# Side-chain changes in a minibinder against an excisionase-family DNA-binding domain

The target, a bacterial DNA-binding domain of the excisionase family: MFDCYDTLITPEEVADMLGCGMNTTYKLLKSGKIKAMRIGQSWRIPKRAVQEYIIQESHLKSVGW

The starting design, a 93-residue minibinder: GKKMRSKRFFRLAKEFAKILEELGGGFIPLAELLLEQVAKAEDSLENLRDVVLDAKDFMKFMEENARGKKKKYFRRLVKLAEEMLEEVKKAMQ

Predicted starting complex, target first:
């Protein structure tokens, strides 16, 4: 995980990356399925966190090869 | 266990990965991971079935929640996964 070096994106950008609506995007953020920070009313989402969500929910795990 | 030998199955898996690459963004690493997991699971039809089932379920979730032009991509991914599962079922018989 590269949390300190990753580009921080908005929920709208997350929705664009996933191809889903804003309601679903906020649900994923609020539930913690996409790891993000909330600072006040703002969400700060590492771009890599979206990739991690996709890999995790696909159940396609990488074992250290 | 039985090994997957269907050329059609592997062509479907490559097309699945190609569509993931066309989706872009966070789906590009998934395309590589899918092909790796398919290759690792080819000697166990049960494991291969589980890989494809998990991919299908995720793509179906994405299709149901999709907006705009990406919805058609997810719909095709679901169909490809269903065809791949048919190939696994044939191989298990």
């Amino acid at each position: 995980m590269f949390d300190c070096y990753d580009t921080l994106i908005t929920p709208e950008e997350v929705a664009d990356m996933l191809g889903c609506g804003m309601n679903t995007t906020y649900k994923l953020l609020k539930s913690g399925k996409i790891k993000a920070m909330r600072i006040g009313q703002s969400w700060r989402i590492p771009k890599r966190a979206v990739q991690e969500y996709i890999i995790q929910e696909s159940h396609l795990k990488s074992v250290g090869w | 266990g039985k090994k997957m030998r269907s050329k059609r199955f592997f062509r479907l898996a490559k097309e699945f990965a190609k569509i993931l690459e066309e989706l872009g963004g966070g789906f590009i690493p998934l395309a590589e991971l899918l092909l790796e997991q398919v290759a690792k699971a080819e000697d166990s039809l049960e494991n291969l079935r589980d890989v494809v089932l998990d991919a299908k379920d995720f793509m179906k979730f994405m299709e149901e929640n999709a907006r705009g032009k990406k919805k058609k991509y997810f719909r095709r991914l679901v169909k490809l996964a269903e065809e791949m599962l048919e190939e696994v079922k044939k191989a298990m018989q």

Everything said here about binding, structures and outcomes alike, comes from computational prediction rather than measurement.

## The site

The binder spans two stretches of the target. One runs from D16 to T24 and includes the hydrophobic L18 and a short loop, G19, C20 and G21. The other runs from Y53 to W65 and presents the hydrophobic I54, I55 and L60.

In the starting model, binder helix 2 lays F27, L30, L33, L34 and Q37 along these hydrophobic residues. Helix 3 adds D54, F58 and M62, while the binder's N65, R67 and K70 gather around the target's short loop. Each variant is made from the best design so far and compared with it.

## Variant 1: Q37E

Q37E, in binder helix 2, is predicted to be strongly deleterious. The glutamine rests against target L60 and hydrogen-bonds to the backbone of target K61. With glutamate, the binder can no longer be placed reliably on the target.

The two side chains have nearly the same shape, but glutamate is charged and cannot donate a hydrogen bond. A plausible cost is that its carboxylate must shed water beside a leucine without finding a partner. Q37 stays.

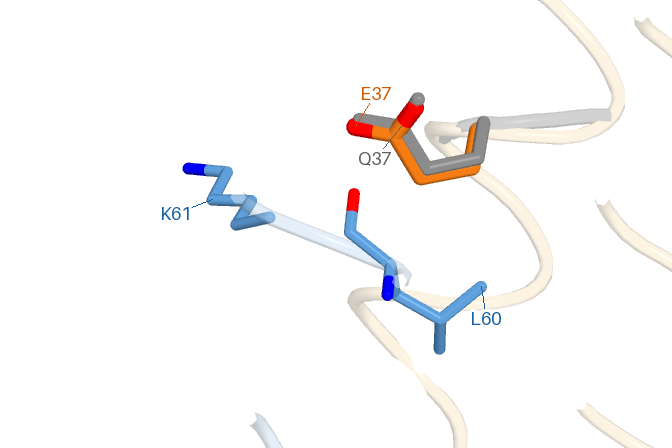
Q37E beside target L60 and K61, with the old side chain in gray, the new one in orange and target residues in blue. Only one of the repeated predictions is pictured each time, with dashes for its possible hydrogen bonds; the text follows the consensus of the predictions, so the two can differ.

## Variant 2: M62R

Replacing M62 of helix 3 with arginine is predicted to be highly deleterious. Methionine makes a hydrophobic contact with target L18, whereas the arginine variant yields no trustworthy model of the complex. Both residues are long and flexible, so the likely problem is the bulky, charged guanidinium group arriving at a nonpolar patch. The mutation is dropped.

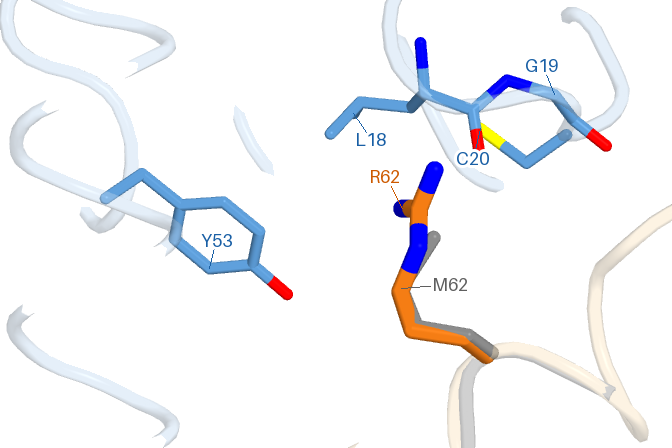
M62R, overlaid on the earlier design's pose, with target L18, G19, C20 and Y53.

## Variant 3: F27H

The prediction for F27H, in helix 2, is severely deleterious. Phenylalanine bridges target L18 and I54, joining the two stretches of the site, and with histidine the binder's position becomes uncertain. Histidine keeps a flat ring but is smaller and much more polar, which suggests that a ring alone is not enough here. The starting design remains the best so far.

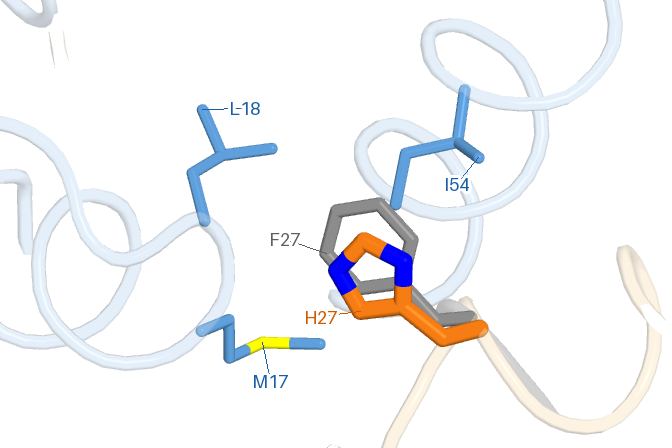
F27H, superimposed on the earlier design's pose, with target M17, L18 and I54.

## Variant 4: R67M

R67M, in the loop after binder helix 3, is predicted to be neutral. Arginine forms a backbone-to-backbone hydrogen bond with target G19 and lies against target C20 and G21, and methionine does the same. The main chain supplies the hydrogen bond, and either long side chain can offer a surface for packing, so the positive charge appears dispensable. With nothing gained, R67 is retained.

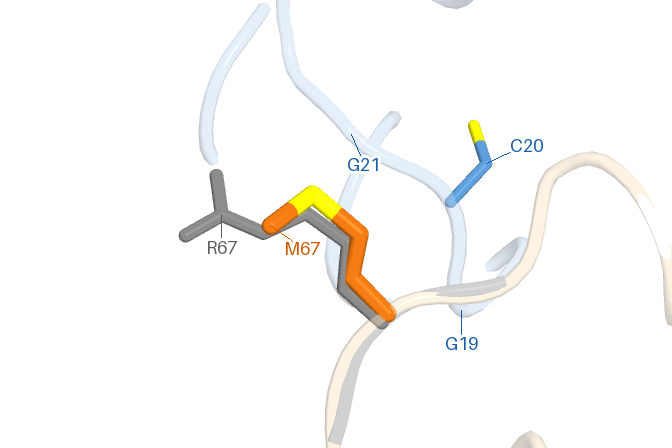
R67M next to target G19, C20 and G21.

## Variant 5: A66S

Serine in place of A66, in the same binder loop, is predicted to be deleterious. Both residues only graze target G19 and C20, so the contacts do not explain the difference. The added hydroxyl may be poorly solvated or may change the loop's preferred shape, but this is conjecture. Alanine stays.

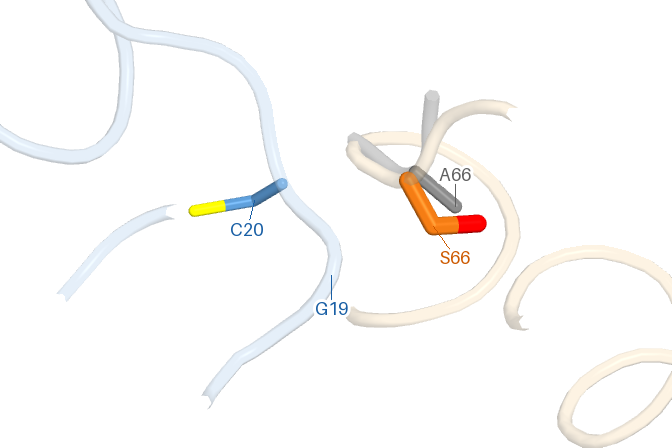
A66S near target G19 and C20.

## Variant 6: D54N

D54N, in helix 3, is predicted to be strongly beneficial. Aspartate sits against target H59. Asparagine keeps that contact and adds a hydrogen bond to the H59 backbone. Elsewhere, binder D50 comes into contact with target V63, while binder L30 loses touch with target S58.

An amide can donate a hydrogen bond to a backbone carbonyl, which a carboxylate cannot, and it costs less to bury. Either property could contribute, and this mutation does not separate them. D54N is carried forward in the best design so far.

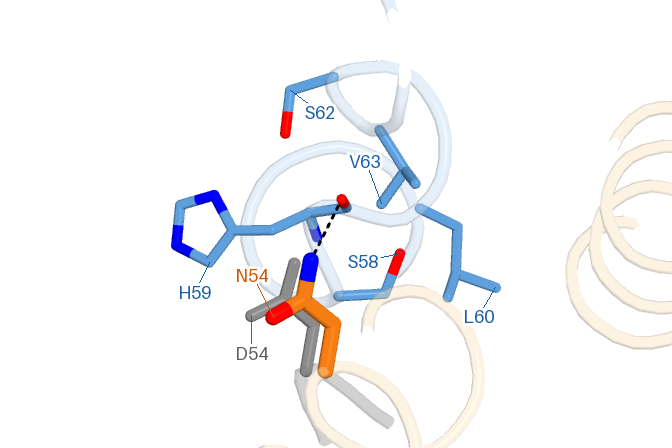
D54N among target S58, H59, L60, S62 and V63.

## Variant 7: A55S

At the next position of helix 3, A55S is predicted to be neutral. Alanine makes only glancing contact with target S58 and L60, while serine hydrogen-bonds to the S58 backbone. Binder G26 also gains a main-chain hydrogen bond with target M17, and binder L30 and Q37 reach target S58 and W65, respectively.

In exchange, binder D50 and V51 leave target V63, and binder N54 loses its hydrogen bond to target H59. The gains and losses may cancel, or the advantage of N54 may lie more in its lack of charge than in that bond. A55S is not kept.

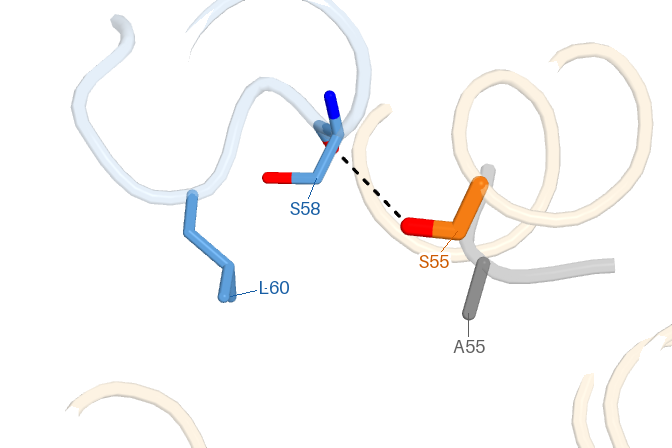
A55S with target S58 and L60.

## Variant 8: K70R

Exchanging K70 of helix 4 for arginine is predicted to be deleterious. Either residue hydrogen-bonds to the backbone of target D16 and M17 and leans on target G19. The contact that disappears is a neighbour's, between binder R67 and target G21. Since the charge is unchanged, one reading is that the broader guanidinium group crowds the adjacent loop. Lysine is retained.

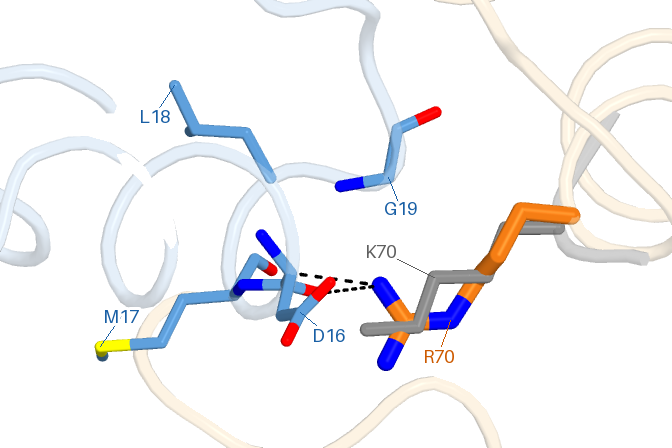
K70R facing target D16, M17, L18 and G19.

## Variant 9: K70A

Alanine at the same position is predicted to be neutral. It still touches target G19 but gives up lysine's hydrogen bonds to the backbone of target D16 and M17. Meanwhile, binder R67 forms a salt bridge with target D16 and a hydrogen bond to the backbone of target C20.

R67 seems to compensate for the missing lysine. Together with K70R, this suggests that the position tolerates lost bulk better than added bulk. The best design so far keeps K70.

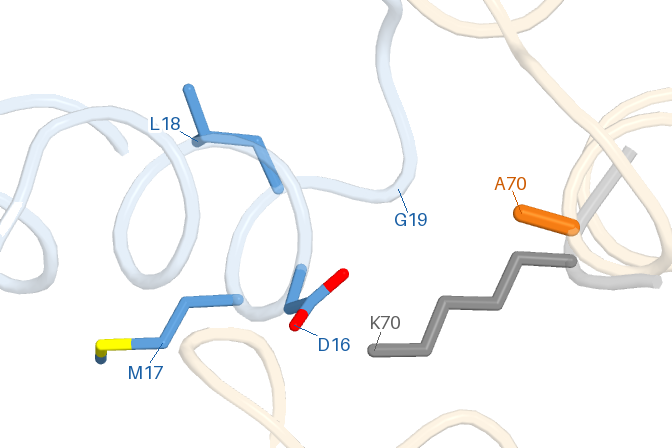
K70A facing target D16, M17, L18 and G19.

## Variant 10: F27L

F27L is predicted to have a large deleterious effect. In the best design so far, this helix 2 phenylalanine presses against target I54, which leucine scarcely reaches. Binder F58 also loses contact with target Y53, and binder K70 loses its hydrogen bond to the backbone of target M17.

Leucine is hydrophobic, so polarity cannot account for both this result and that of histidine. The position probably needs the size and shape of the phenyl ring as well, perhaps to seat the surrounding interface. F27 stays.

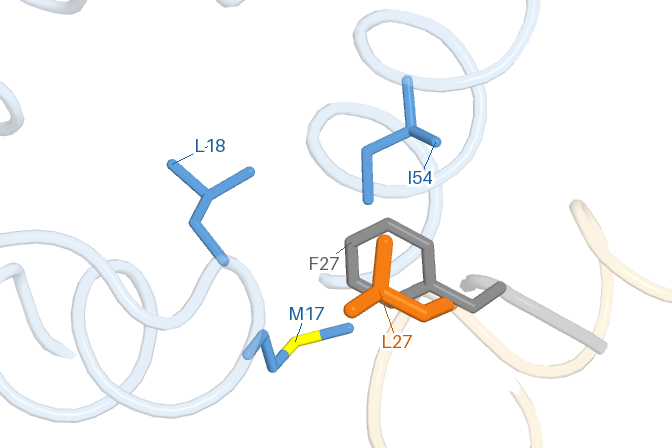
F27L with target M17, L18 and I54.

## Variant 11: R67M in the D54N background

Made in the design that now carries N54, R67M is again predicted to be neutral. Methionine preserves the main-chain hydrogen bond to target G19 and the packing against target C20 and G21. The agreement between backgrounds supports the idea that this loop position works through backbone placement more than charge. The mutation is not adopted.

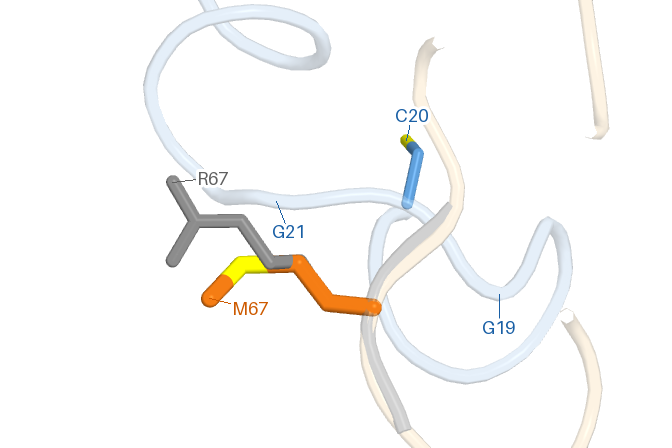
R67M alongside target G19, C20 and G21.

## Variant 12: L30V

Shortening L30 of helix 2 to valine is predicted to be strongly deleterious. Leucine nestles among target I54, I55 and L60, whereas valine keeps I54 and L60 but misses I55. Farther away, binder D50 parts from target V63, and the hydrogen bonds from binder N54 to target H59 and from binder K70 to target M17 disappear.

Valine has less reach and, being branched at its β-carbon, is less suited to a helix. A poorer fit at this central position may shift the whole binder. Leucine remains.

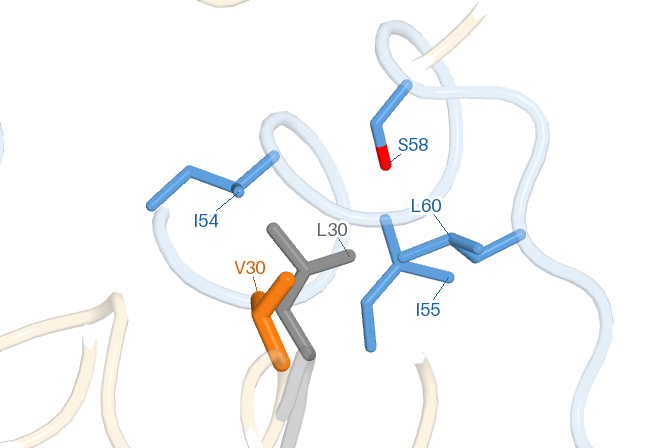
L30V amid target I54, I55, S58 and L60.

## Variant 13: L33I

One turn along helix 2, the predicted effect of L33I is neutral. Isoleucine meets target I55, L60 and K61 just as leucine does, and binder L30 regains contact with target S58. This mutation also introduces β-branching, but it preserves side-chain volume, which may be why it is tolerated. The best design so far is unchanged.

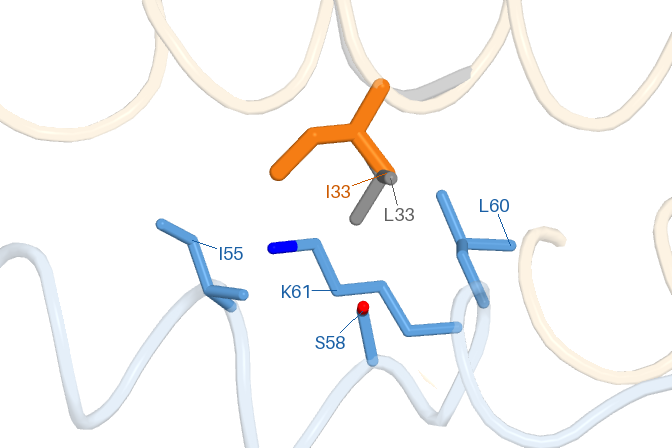
L33I with target I55, S58, L60 and K61.

## Variant 14: G26A

G26A, near the start of helix 2, is predicted to be beneficial. Glycine only brushes target M17, Q51 and I54. Alanine settles against M17, and binder P29 gains a contact with target I55.

The added methyl group probably fills a small gap beside the methionine. Alanine also favors helix formation more than glycine does, so it may steady the turn that carries binder F27. G26A is carried forward together with D54N.

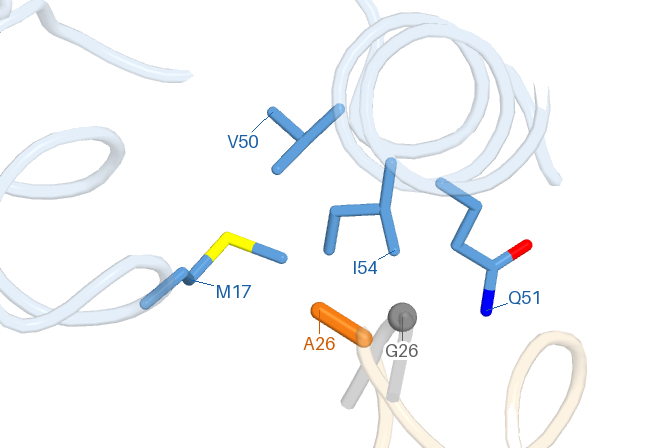
G26A near target M17, V50, Q51 and I54.

## Variant 15: F27V

Valine at binder position 27 is predicted to be severely deleterious. Phenylalanine spans target L18 and I54 in the best design so far, but the valine variant has no dependable docked arrangement. Valine is presumably too short to bridge these residues, consistent with the need for a large nonpolar side chain inferred from histidine and leucine. F27 is kept.

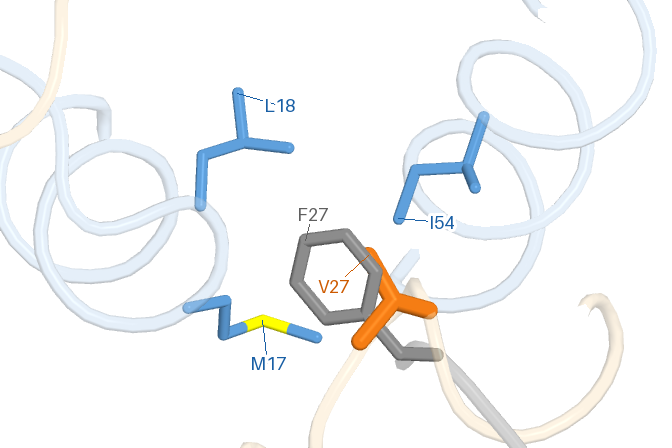
F27V, placed on the earlier design's pose, with target M17, L18 and I54.

## Variant 16: E21R

The charge reversal E21R, in helix 1, is predicted to be neutral. Neither glutamate nor arginine makes a persistent contact with the target. Both suit a helix surface, and away from the interface the sign of the charge apparently matters little. The mutation is not carried forward.

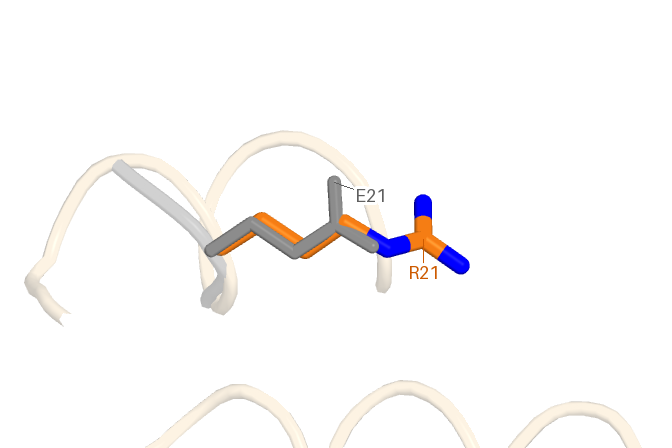
E21R on the binder, with no target residue near enough to be drawn.

## The final design

The best design overall carries G26A and D54N. It is predicted to be far better than the starting design, and its interface is modelled with confidence.

Its sequence: GKKMRSKRFFRLAKEFAKILEELGGAFIPLAELLLEQVAKAEDSLENLRDVVLNAKDFMKFMEENARGKKKKYFRRLVKLAEEMLEEVKKAMQ

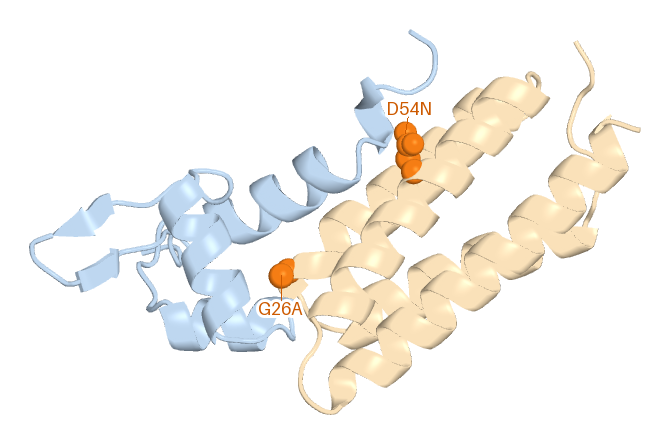
The whole final complex, with the target in pale blue, the binder in pale orange and the changed side chains, A26 and N54, as orange spheres.

## What this target wants from a binder

The predictions favor a closely fitted hydrophobic face over target L18, I54, I55 and L60, supplied by binder F27, L30, L33, L34, F58 and M62. Position 27 prefers phenylalanine to every smaller residue tried, and position 30 prefers the reach of leucine to valine. Position 33 accepts leucine or isoleucine, and position 62 favors methionine over arginine. At the edge of this face, alanine at position 26 suits target M17 better than glycine does. The roles of binder L34 and F58 rest on modelled contacts alone.

Around this core, the predictions favor uncharged amides over their acidic counterparts: binder Q37 beside target L60, and binder N54 beside target H59. The target's G19 to G21 loop is engaged through the main chain of binder N65 and R67. In that region, binder position 66 prefers alanine to serine, position 67 takes arginine or methionine, and position 70 takes lysine or, with R67 present, alanine.

The changes to avoid, according to these predictions, are smaller side chains at binder positions 27 and 30, carboxylates at 37 and 54, serine at 66, and arginine at 62 or 70.